Q: The target is a bacterial cytokinin riboside 5'-monophosphate phosphoribohydrolase: MAELKSLCVFCGSKSGDDGQFGETARALGEALAKNGTELVYGGGEKGLMGITASAARDAGGEVYGVIPRFLTEIEGILEDIHHEVVETMHERKMLMFDRSDAICALPGGIGTLEEIVELLSWRRLNLHRKPLILCNVEGYWHPFVTLLQHMVDRGFADPELMTDIVEVDGVEGVIPAATDRLLRHRV

The starting binder is a nanobody: EVQLVESGGGLVQPGGSLRLSCAASGFTVSDVDMSWVRQAPGKGLEWIGEILYNGNTNYNPSLKSLVTISRDNSKNTLYLQMNSLRAEDTATYYCTALVNKGYGGRVQKYYWGQGTTVTVSS

Structure prediction before any mutation:
């Protein structure tokens, strides 16, 4: 039976400038459905969010979207999935986090970055131990990892920060990495 | 180049035992945390257990009495011993490793092999 019941995916509400971003999002949605893992995501119908969620839904997977009321016009609402409408971005992130066994990031903009940073900050404060997986798409998150290392080098973050992140080579590694990391944190 | 190559799978009768091997290259098995996972036909991935760099092991509670993970540092090889095999243990078995190779060595990177198939059947 699947050990990974749910995966939160943070990703862009846009599709970026390279078809590989969209293809990665589609492949992840399909993989989650095939594994029997619920997709927990931001609820929007646009960009990588919409591509990931549509692929999971269309492959017969369970999809749970969390969207603030004020973003429903901007991000849209994906049809034929379970939605939770909340009032604030903080409620959105808390519900997505609480429902999920692990977190995966695909490429995205400032909102995606903010979500990743908040989760890393929560780990520093010992508020959670859930796995955080960076899915490599053409090195998209490399500048962010470089920034984190800079913080460590300049004495503003502990070296352990760098161990909170796991890179995977593409979609096929996401579920295995998340599953493996999830059970390590139980003990 | 990091590689993990599983072997030792095959057909085995219910109640039997089997030892799987995972030959590692590109890193030293005693320097990293390694795991075994499996996937039965039509099912999701299931975590079996791990051996940490320091030699400590942890197991999926549902499998703990049936499996043992070990390594041979001189052969750079990880092992999975399985006993009292049942039809539900039919799966493809994969070894995995977290190696400090992600983003130029700044973070860990997850590797897994191609798998070896075990069929438990009369």
């Amino acid at each position: 039976m699947a050990e990974l019941k749910s995966l939160c995916v943070f990703c862009g509400s846009k599709s970026g400038d390279d078809g590989q971003f969209g293809e990665t999002a589609r492949a992840l949605g399909e993989a989650l459905a095939k594994n029997g893992t619920e997709l927990v995501y931001g609820g929007g119908e646009k960009g990588l969010m919409g591509i990931t969620a549509s692929a999971a839904r269309d492959a017969g997977g369970e999809v749970y979207g969390v969207i603030p009321r004020f973003l429903t016009e901007i991000e849209g609402i994906l049809e034929d999935i379970h939605h939770e409408v909340v009032e604030t971005m903080h409620e959105r992130k808390m519900l997505m986090f609480d429902r999920s066994d692990a977190i995966c990031a695909l490429p995205g903009g400032i909102g995606t970055l903010e979500e990743i940073v908040e989760l890393l900050s929560w780990r520093r404060l010992n508020l959670h131990r859930k796995p955080l997986i960076l899915c490599n798409v053409e090195g998209y998150w490399h500048p962010f990892v470089t920034l984190l290392q800079h913080m460590v080098d300049r004495g503003f973050a502990d070296p352990e920060l760098m161990t909170d992140i796991v890179e995977v080579d593409g979609v096929e590694g996401v579920i295995p990495a998340a599953t493996d990391r999830l059970l390590r944190h139980r003990v | 180049e990091v590689q993990l190559v599983e072997s030792g799978g095959g057909l085995v009768q219910p109640g039997g035992s089997l030892r799987l091997s995972c030959a590692a290259s590109g890193f030293t098995v005693s320097d990293v945390d390694m795991s075994w996972v499996r996937q039965a036909p039509g099912k999701g991935l299931e975590w079996i257990g791990e051996i940490l760099y320091n030699g400590n092991t942890n197991y999926n509670p549902s499998l703990k009495s049936l499996v043992t993970i070990s390594r041979d540092n001189s052969k750079n090889t990880l092992y999975l011993q399985m006993n009292s095999l049942r039809a539900e243990d039919t799966a493809t078995y994969y070894c995995t490793a977290l190696v400090n190779k992600g983003y130029g060595g700044r973070v860990q990177k997850y590797y897994w092999g191609q798998g070896t198939t075990v069929t438990v059947s009369s």

How does it sit?

A: With each chain numbered sequentially, the binder's CDR3 runs along a target strand, where Gln108 and Tyr110 form backbone hydrogen bonds with the target's Glu167. Binder Ser35, Trp47 and Thr96 hydrogen-bond to Asp180 on a target helix. All structures and binding effects here are predictions, so experiments could show something different.

Q: What happens with the binder replacements Met34Leu, Gly102Leu, Arg106Asn and Tyr110Val?

A: This variant is expected to be a much weaker binder, and it cannot be placed reliably. Binder Tyr110 normally rests against the target's Pro176, Ala177 and Asp180. Valine may be too small to cover that surface, though any of the four replacements could contribute.

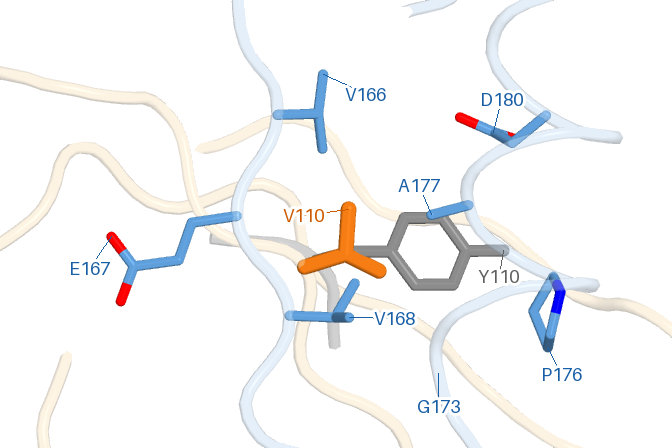
Tyr110Val near target Pro176, Ala177 and Asp180, with the old side chain gray, the new one orange and target residues blue. The close-ups each come from a single predicted structure, whose polar contacts are dashed; the description keeps to bonds found in a majority of the models.

Q: What about Arg106Thr and Gln108Lys?

A: Binding is expected to stay about the same, so the start remains the incumbent. Threonine still touches target Val145 and Gln149, and lysine keeps the bond to target Glu167, which uses only backbone atoms.

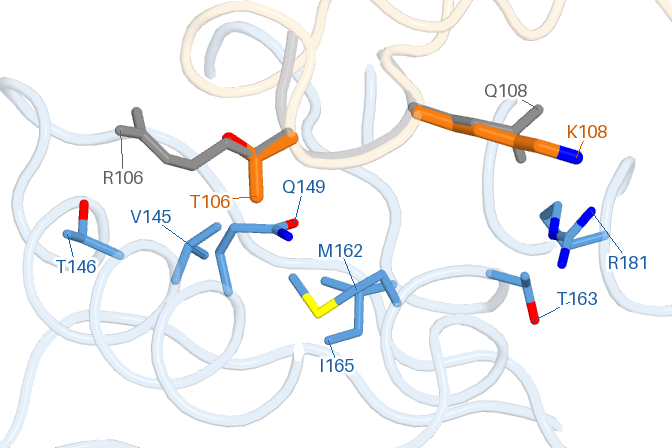
Arg106Thr and Gln108Lys near target Val145, Gln149 and Thr163.

Q: And Ser35Val with Thr96Glu?

A: A far weaker binder is expected, with no dependable pose. Both original hydroxyls hydrogen-bond to target Asp180. Valine cannot do that, and glutamate would bring a like charge nearby, so either could be responsible.

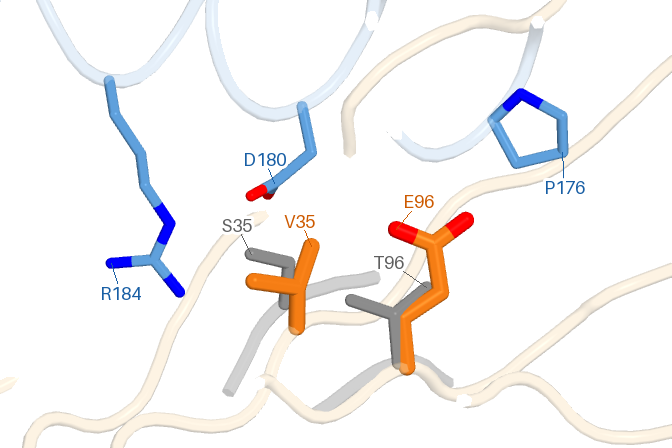
Ser35Val and Thr96Glu near target Pro176, Asp180 and Arg184.

Q: How do Asp33Glu, Asn58Ile, Tyr103Phe and Tyr110Asn fare?

A: They are expected to make a much weaker binder, whose placement is uncertain. Small, polar asparagine may not replace the ring lying against target Pro176 and Ala177, but this round cannot separate the four effects.

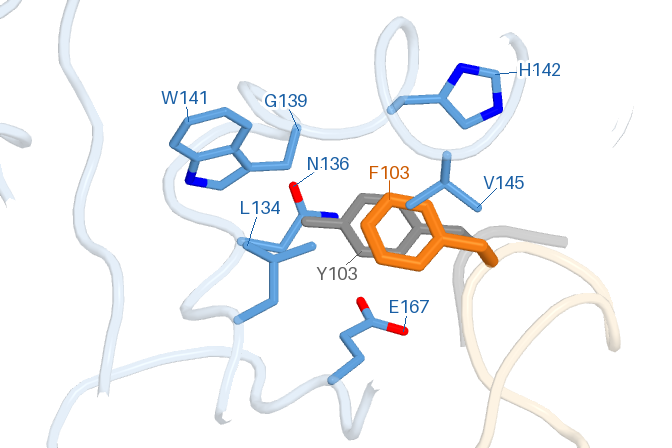
Tyr103Phe near target Trp141, His142, Val145 and Glu167.

Q: What do Gly102His and Lys109Arg do?

A: The result is expected to be a comparable binder, and neither is kept. Histidine finds no lasting partner. Arginine retains the salt bridge to target Asp169 and adds one to Glu167, but binder Tyr103 loses some contacts, perhaps offsetting the gain.

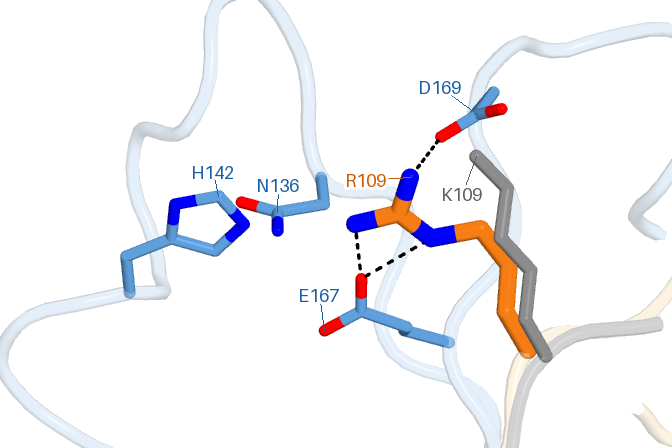
Lys109Arg near target Glu167 and Asp169.

Q: And Asp33Glu with Leu98Val?

A: That is expected to be a weaker binder. The longer acid forms salt bridges with target Arg181 and Arg184, but valine gives up leucine's packing against target Val166 and Arg181. Binder Tyr103 and Arg106 also lose contacts, suggesting that the bridges cannot compensate for a looser CDR3.

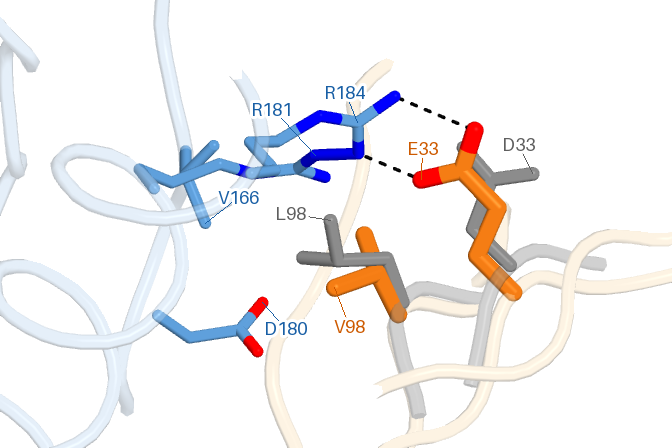
Leu98Val and Asp33Glu near target Val166, Arg181 and Arg184.

Q: What comes of Asp33Tyr, Leu98Gln, Gln108Thr and Tyr110Met?

A: The expectation is a much weaker binder, without a trustworthy pose. Glutamine puts a polar group where leucine meets target Val166, and methionine removes the ring beside target Pro176. Both are plausible causes, but neither is isolated.

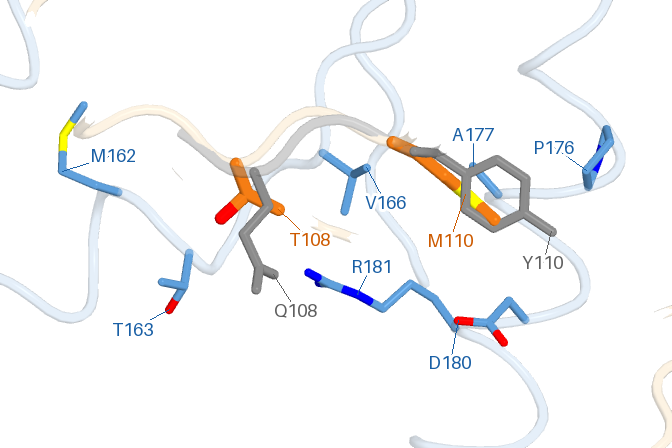
Tyr110Met and Gln108Thr near target Thr163, Pro176 and Asp180.

Q: How about Glu50Asp, Asn58Ile, Tyr103Asn and Gln108Tyr?

A: This too is expected to be a far weaker binder, and its position is unresolved. Shortening binder Glu50 could break its salt bridge to target Arg184, while replacing Tyr103 could sacrifice packing against target Trp141, His142 and Val145.

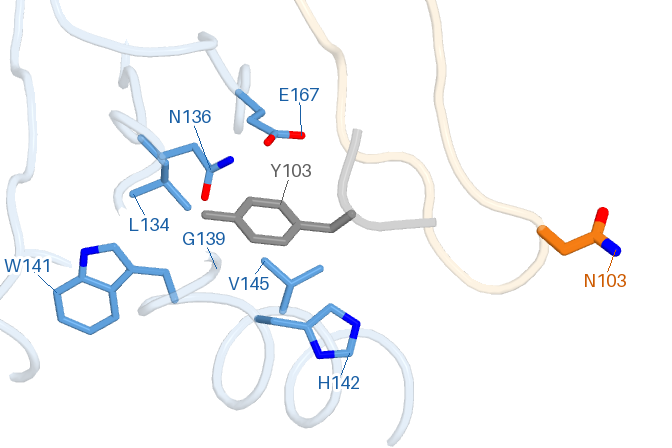
Tyr103Asn, laid onto the earlier design's pose, near target Trp141, His142 and Val145.

Q: What does Ser35Glu do alone?

A: By itself it is expected to yield a much weaker binder. No reliable pose emerges, but the likely problem is that a small hydrogen-bond donor beside target Asp180 becomes a larger group that repels it.

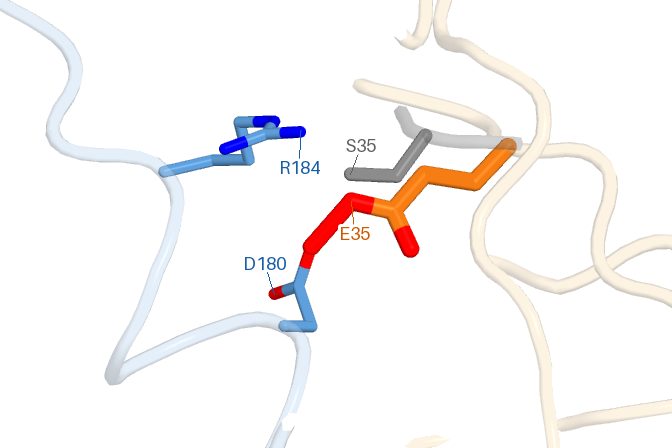
Ser35Glu near target Asp180 and Arg184.

Q: And Arg106Tyr with Gln108Leu?

A: This design is expected to be a stronger binder and becomes the incumbent. Leucine preserves the backbone bond to target Glu167 and adds packing against Thr163, while tyrosine stays against target Gln149. Elsewhere, binder Asp33 gains a backbone hydrogen bond to target Arg184 as binder Glu50 loses its salt bridge. The added nonpolar contact may help, but the credit belongs to the pair.

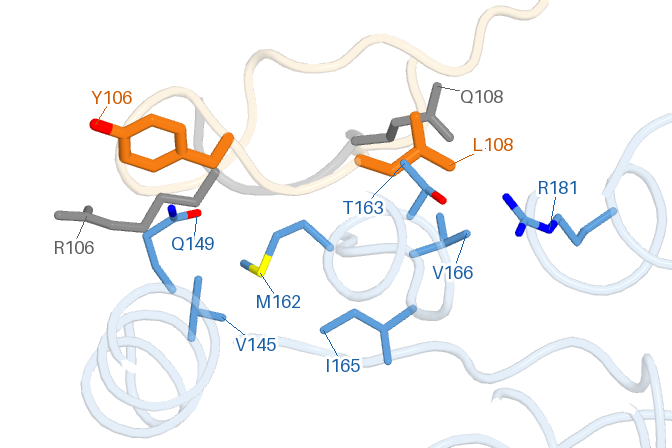
Gln108Leu and Arg106Tyr near target Gln149 and Thr163.

Q: From there, what about Asn100Thr and Leu108Trp?

A: A weaker binder is expected. Threonine loses a marginal contact with target Thr163, while tryptophan reaches further, to target Arg181 and Val187. Binder Tyr103 loses its backbone hydrogen bond to target Glu167. These mixed changes do not clearly explain the decline.

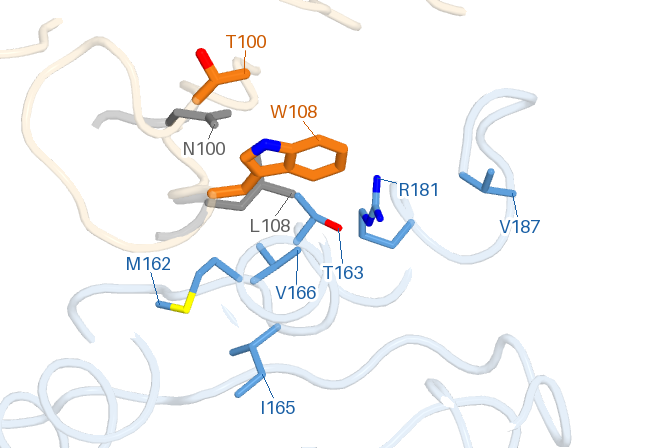
Leu108Trp and Asn100Thr near target Thr163, Arg181 and Val187.

Q: What follows from Asp33Ala and Asn100Met?

A: They are expected to give a much weaker binder. Methionine settles against target Thr163, and alanine keeps the backbone bond to target Arg184, but aspartate's packing and salt bridge with target Arg186 disappear. That may contribute, though it need not explain so large a drop.

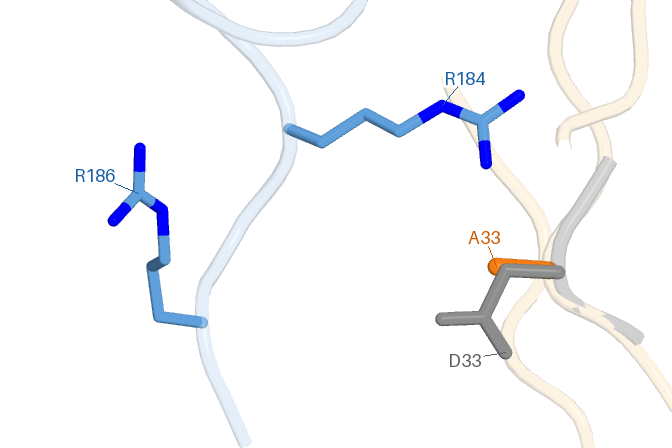
Asp33Ala near target Arg184 and Arg186.

Q: And Leu98Tyr, Tyr106Thr, Val107His and Leu108Arg?

A: The combination is expected to be a far weaker binder. Tyrosine keeps leucine's contacts, and threonine and histidine add hydrogen bonds. However, histidine loses valine's packing against target Ile165, while arginine loses the backbone bond to target Glu167 and approaches the positive Arg181. Disturbed strand pairing and repulsion are plausible costs.

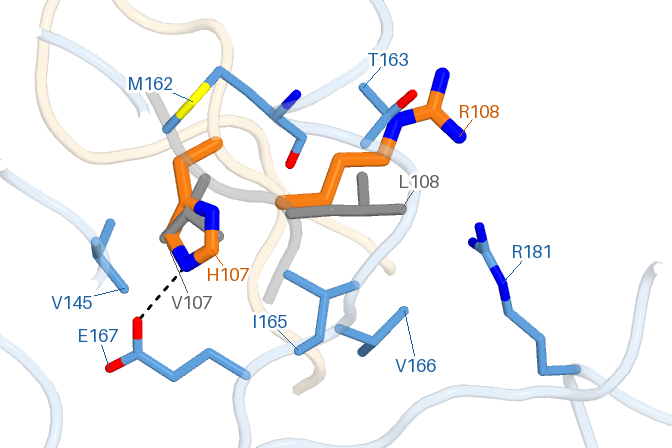
Leu108Arg and Val107His near target Ile165, Glu167 and Arg181.

Q: How does Ser35Glu fare alongside Leu98Phe?

A: A much weaker binder is again expected. Glutamate forms a salt bridge with target Arg184, but presses its charge against Asp180, where serine offers a hydrogen bond. Phenylalanine's broader packing, including target Ala177 and Arg181, apparently cannot rescue a replacement that is already damaging alone.

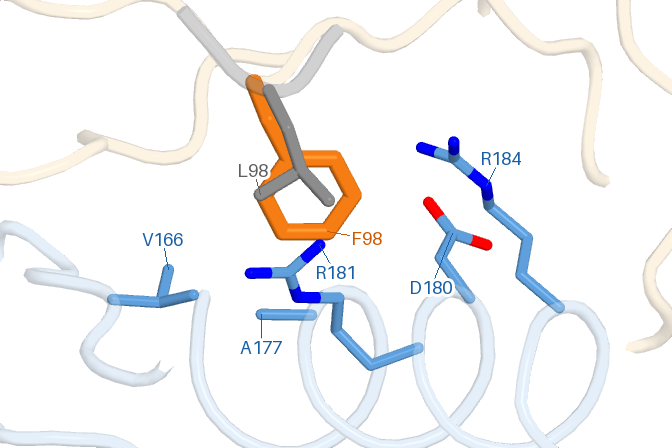
Leu98Phe near target Val166, Ala177, Asp180 and Arg181.

Q: What about Tyr110Phe alone?

A: It is expected to be a stronger binder, and it takes over as the incumbent. Removing the hydroxyl costs hydrogen bonds to target Asp180 and the backbone of Pro176, yet the ring's packing and the backbone bond to target Glu167 survive. The ring therefore seems to be what matters, and the hydroxyl may not repay the cost of leaving water. Binder Asp33 also switches its salt bridge from target Arg186 to Arg184, so the Arg186 bridge appears dispensable.

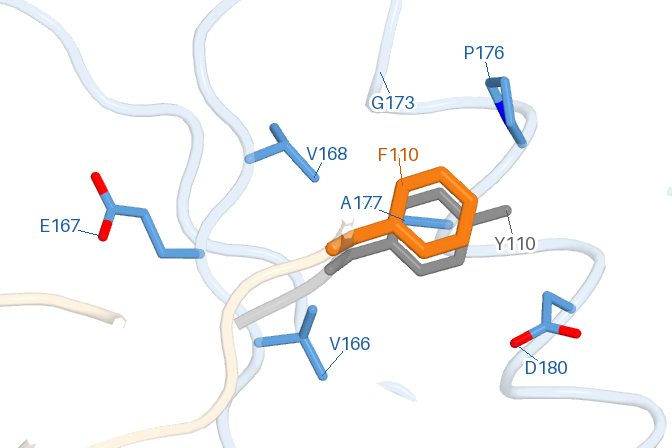
Tyr110Phe near target Pro176, Ala177 and Asp180.

Q: What happens with Leu98Glu, Lys101Asp, Gly105Thr and Tyr106Leu?

A: Together they are expected to make a stronger binder, and all four carry forward. Glutamate still lies against target Val166 and adds salt bridges to Arg181 and Arg184, which may outweigh its closeness to Asp180. Threonine packs against target Val145 and Gln149, where glycine has no stable contact. Leucine reaches target Pro159 and Met162 and makes a backbone hydrogen bond with Gln149. Aspartate sits near the like-charged target Glu167, so not every replacement necessarily helps.

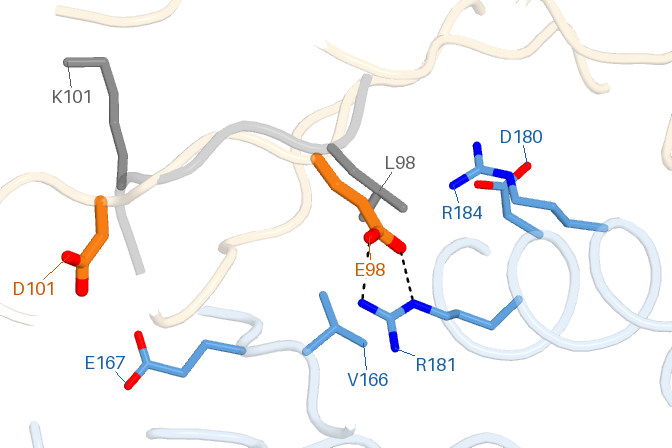
Leu98Glu and Lys101Asp near target Glu167, Arg181 and Arg184.

Q: And Val107Ala?

A: Little change in binding is expected, and the incumbent keeps its valine. Alanine gives up most of the packing against target Val145 and Ile165, suggesting that this contact contributes little here.

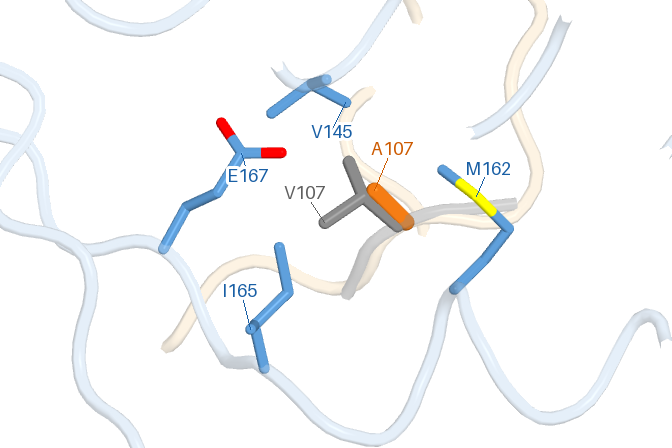
Val107Ala near target Val145 and Ile165.

Q: Which design comes out best overall?

A: The one carrying Leu98Glu, Lys101Asp, Gly105Thr, Arg106Leu, Gln108Leu and Tyr110Phe is expected to be a much stronger binder than the start, and its interface is confidently predicted. Its sequence is: EVQLVESGGGLVQPGGSLRLSCAASGFTVSDVDMSWVRQAPGKGLEWIGEILYNGNTNYNPSLKSLVTISRDNSKNTLYLQMNSLRAEDTATYYCTAEVNDGYGTLVLKFYWGQGTTVTVSS

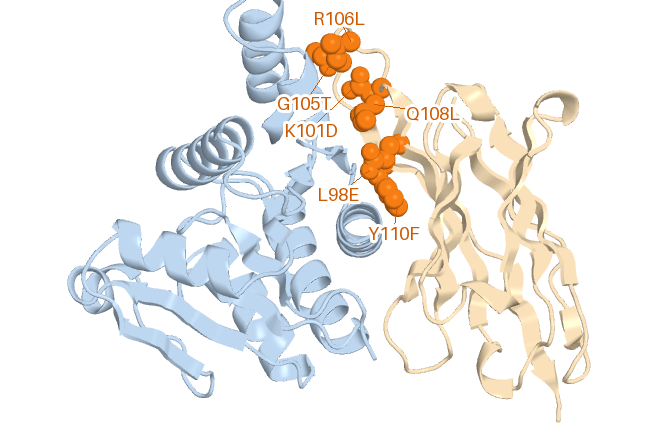
The whole final complex, with the target pale blue, the binder pale orange and side chains that differ from the start as orange spheres.

Q: What does this target want from a binder?

A: The predictions favor backbone pairing from binder positions 108 and 110 to target Glu167, with an aromatic ring at 110, preferably phenylalanine, against target Pro176 and Ala177. They also favor neutral hydrogen-bond donors facing target Asp180, especially the small serine at binder position 35.

With less certainty, because these replacements arrive in groups, they favor leucine at binder position 108 against target Thr163, glutamate at 98 near target Arg181 and Arg184, and threonine and leucine at 105 and 106 across target Val145, Gln149 and Met162.

The clearest thing to avoid is glutamate at binder position 35. Variants lacking the ring at 110, or carrying tryptophan or arginine at 108, are also predicted to bind less well, although each has other replacements too.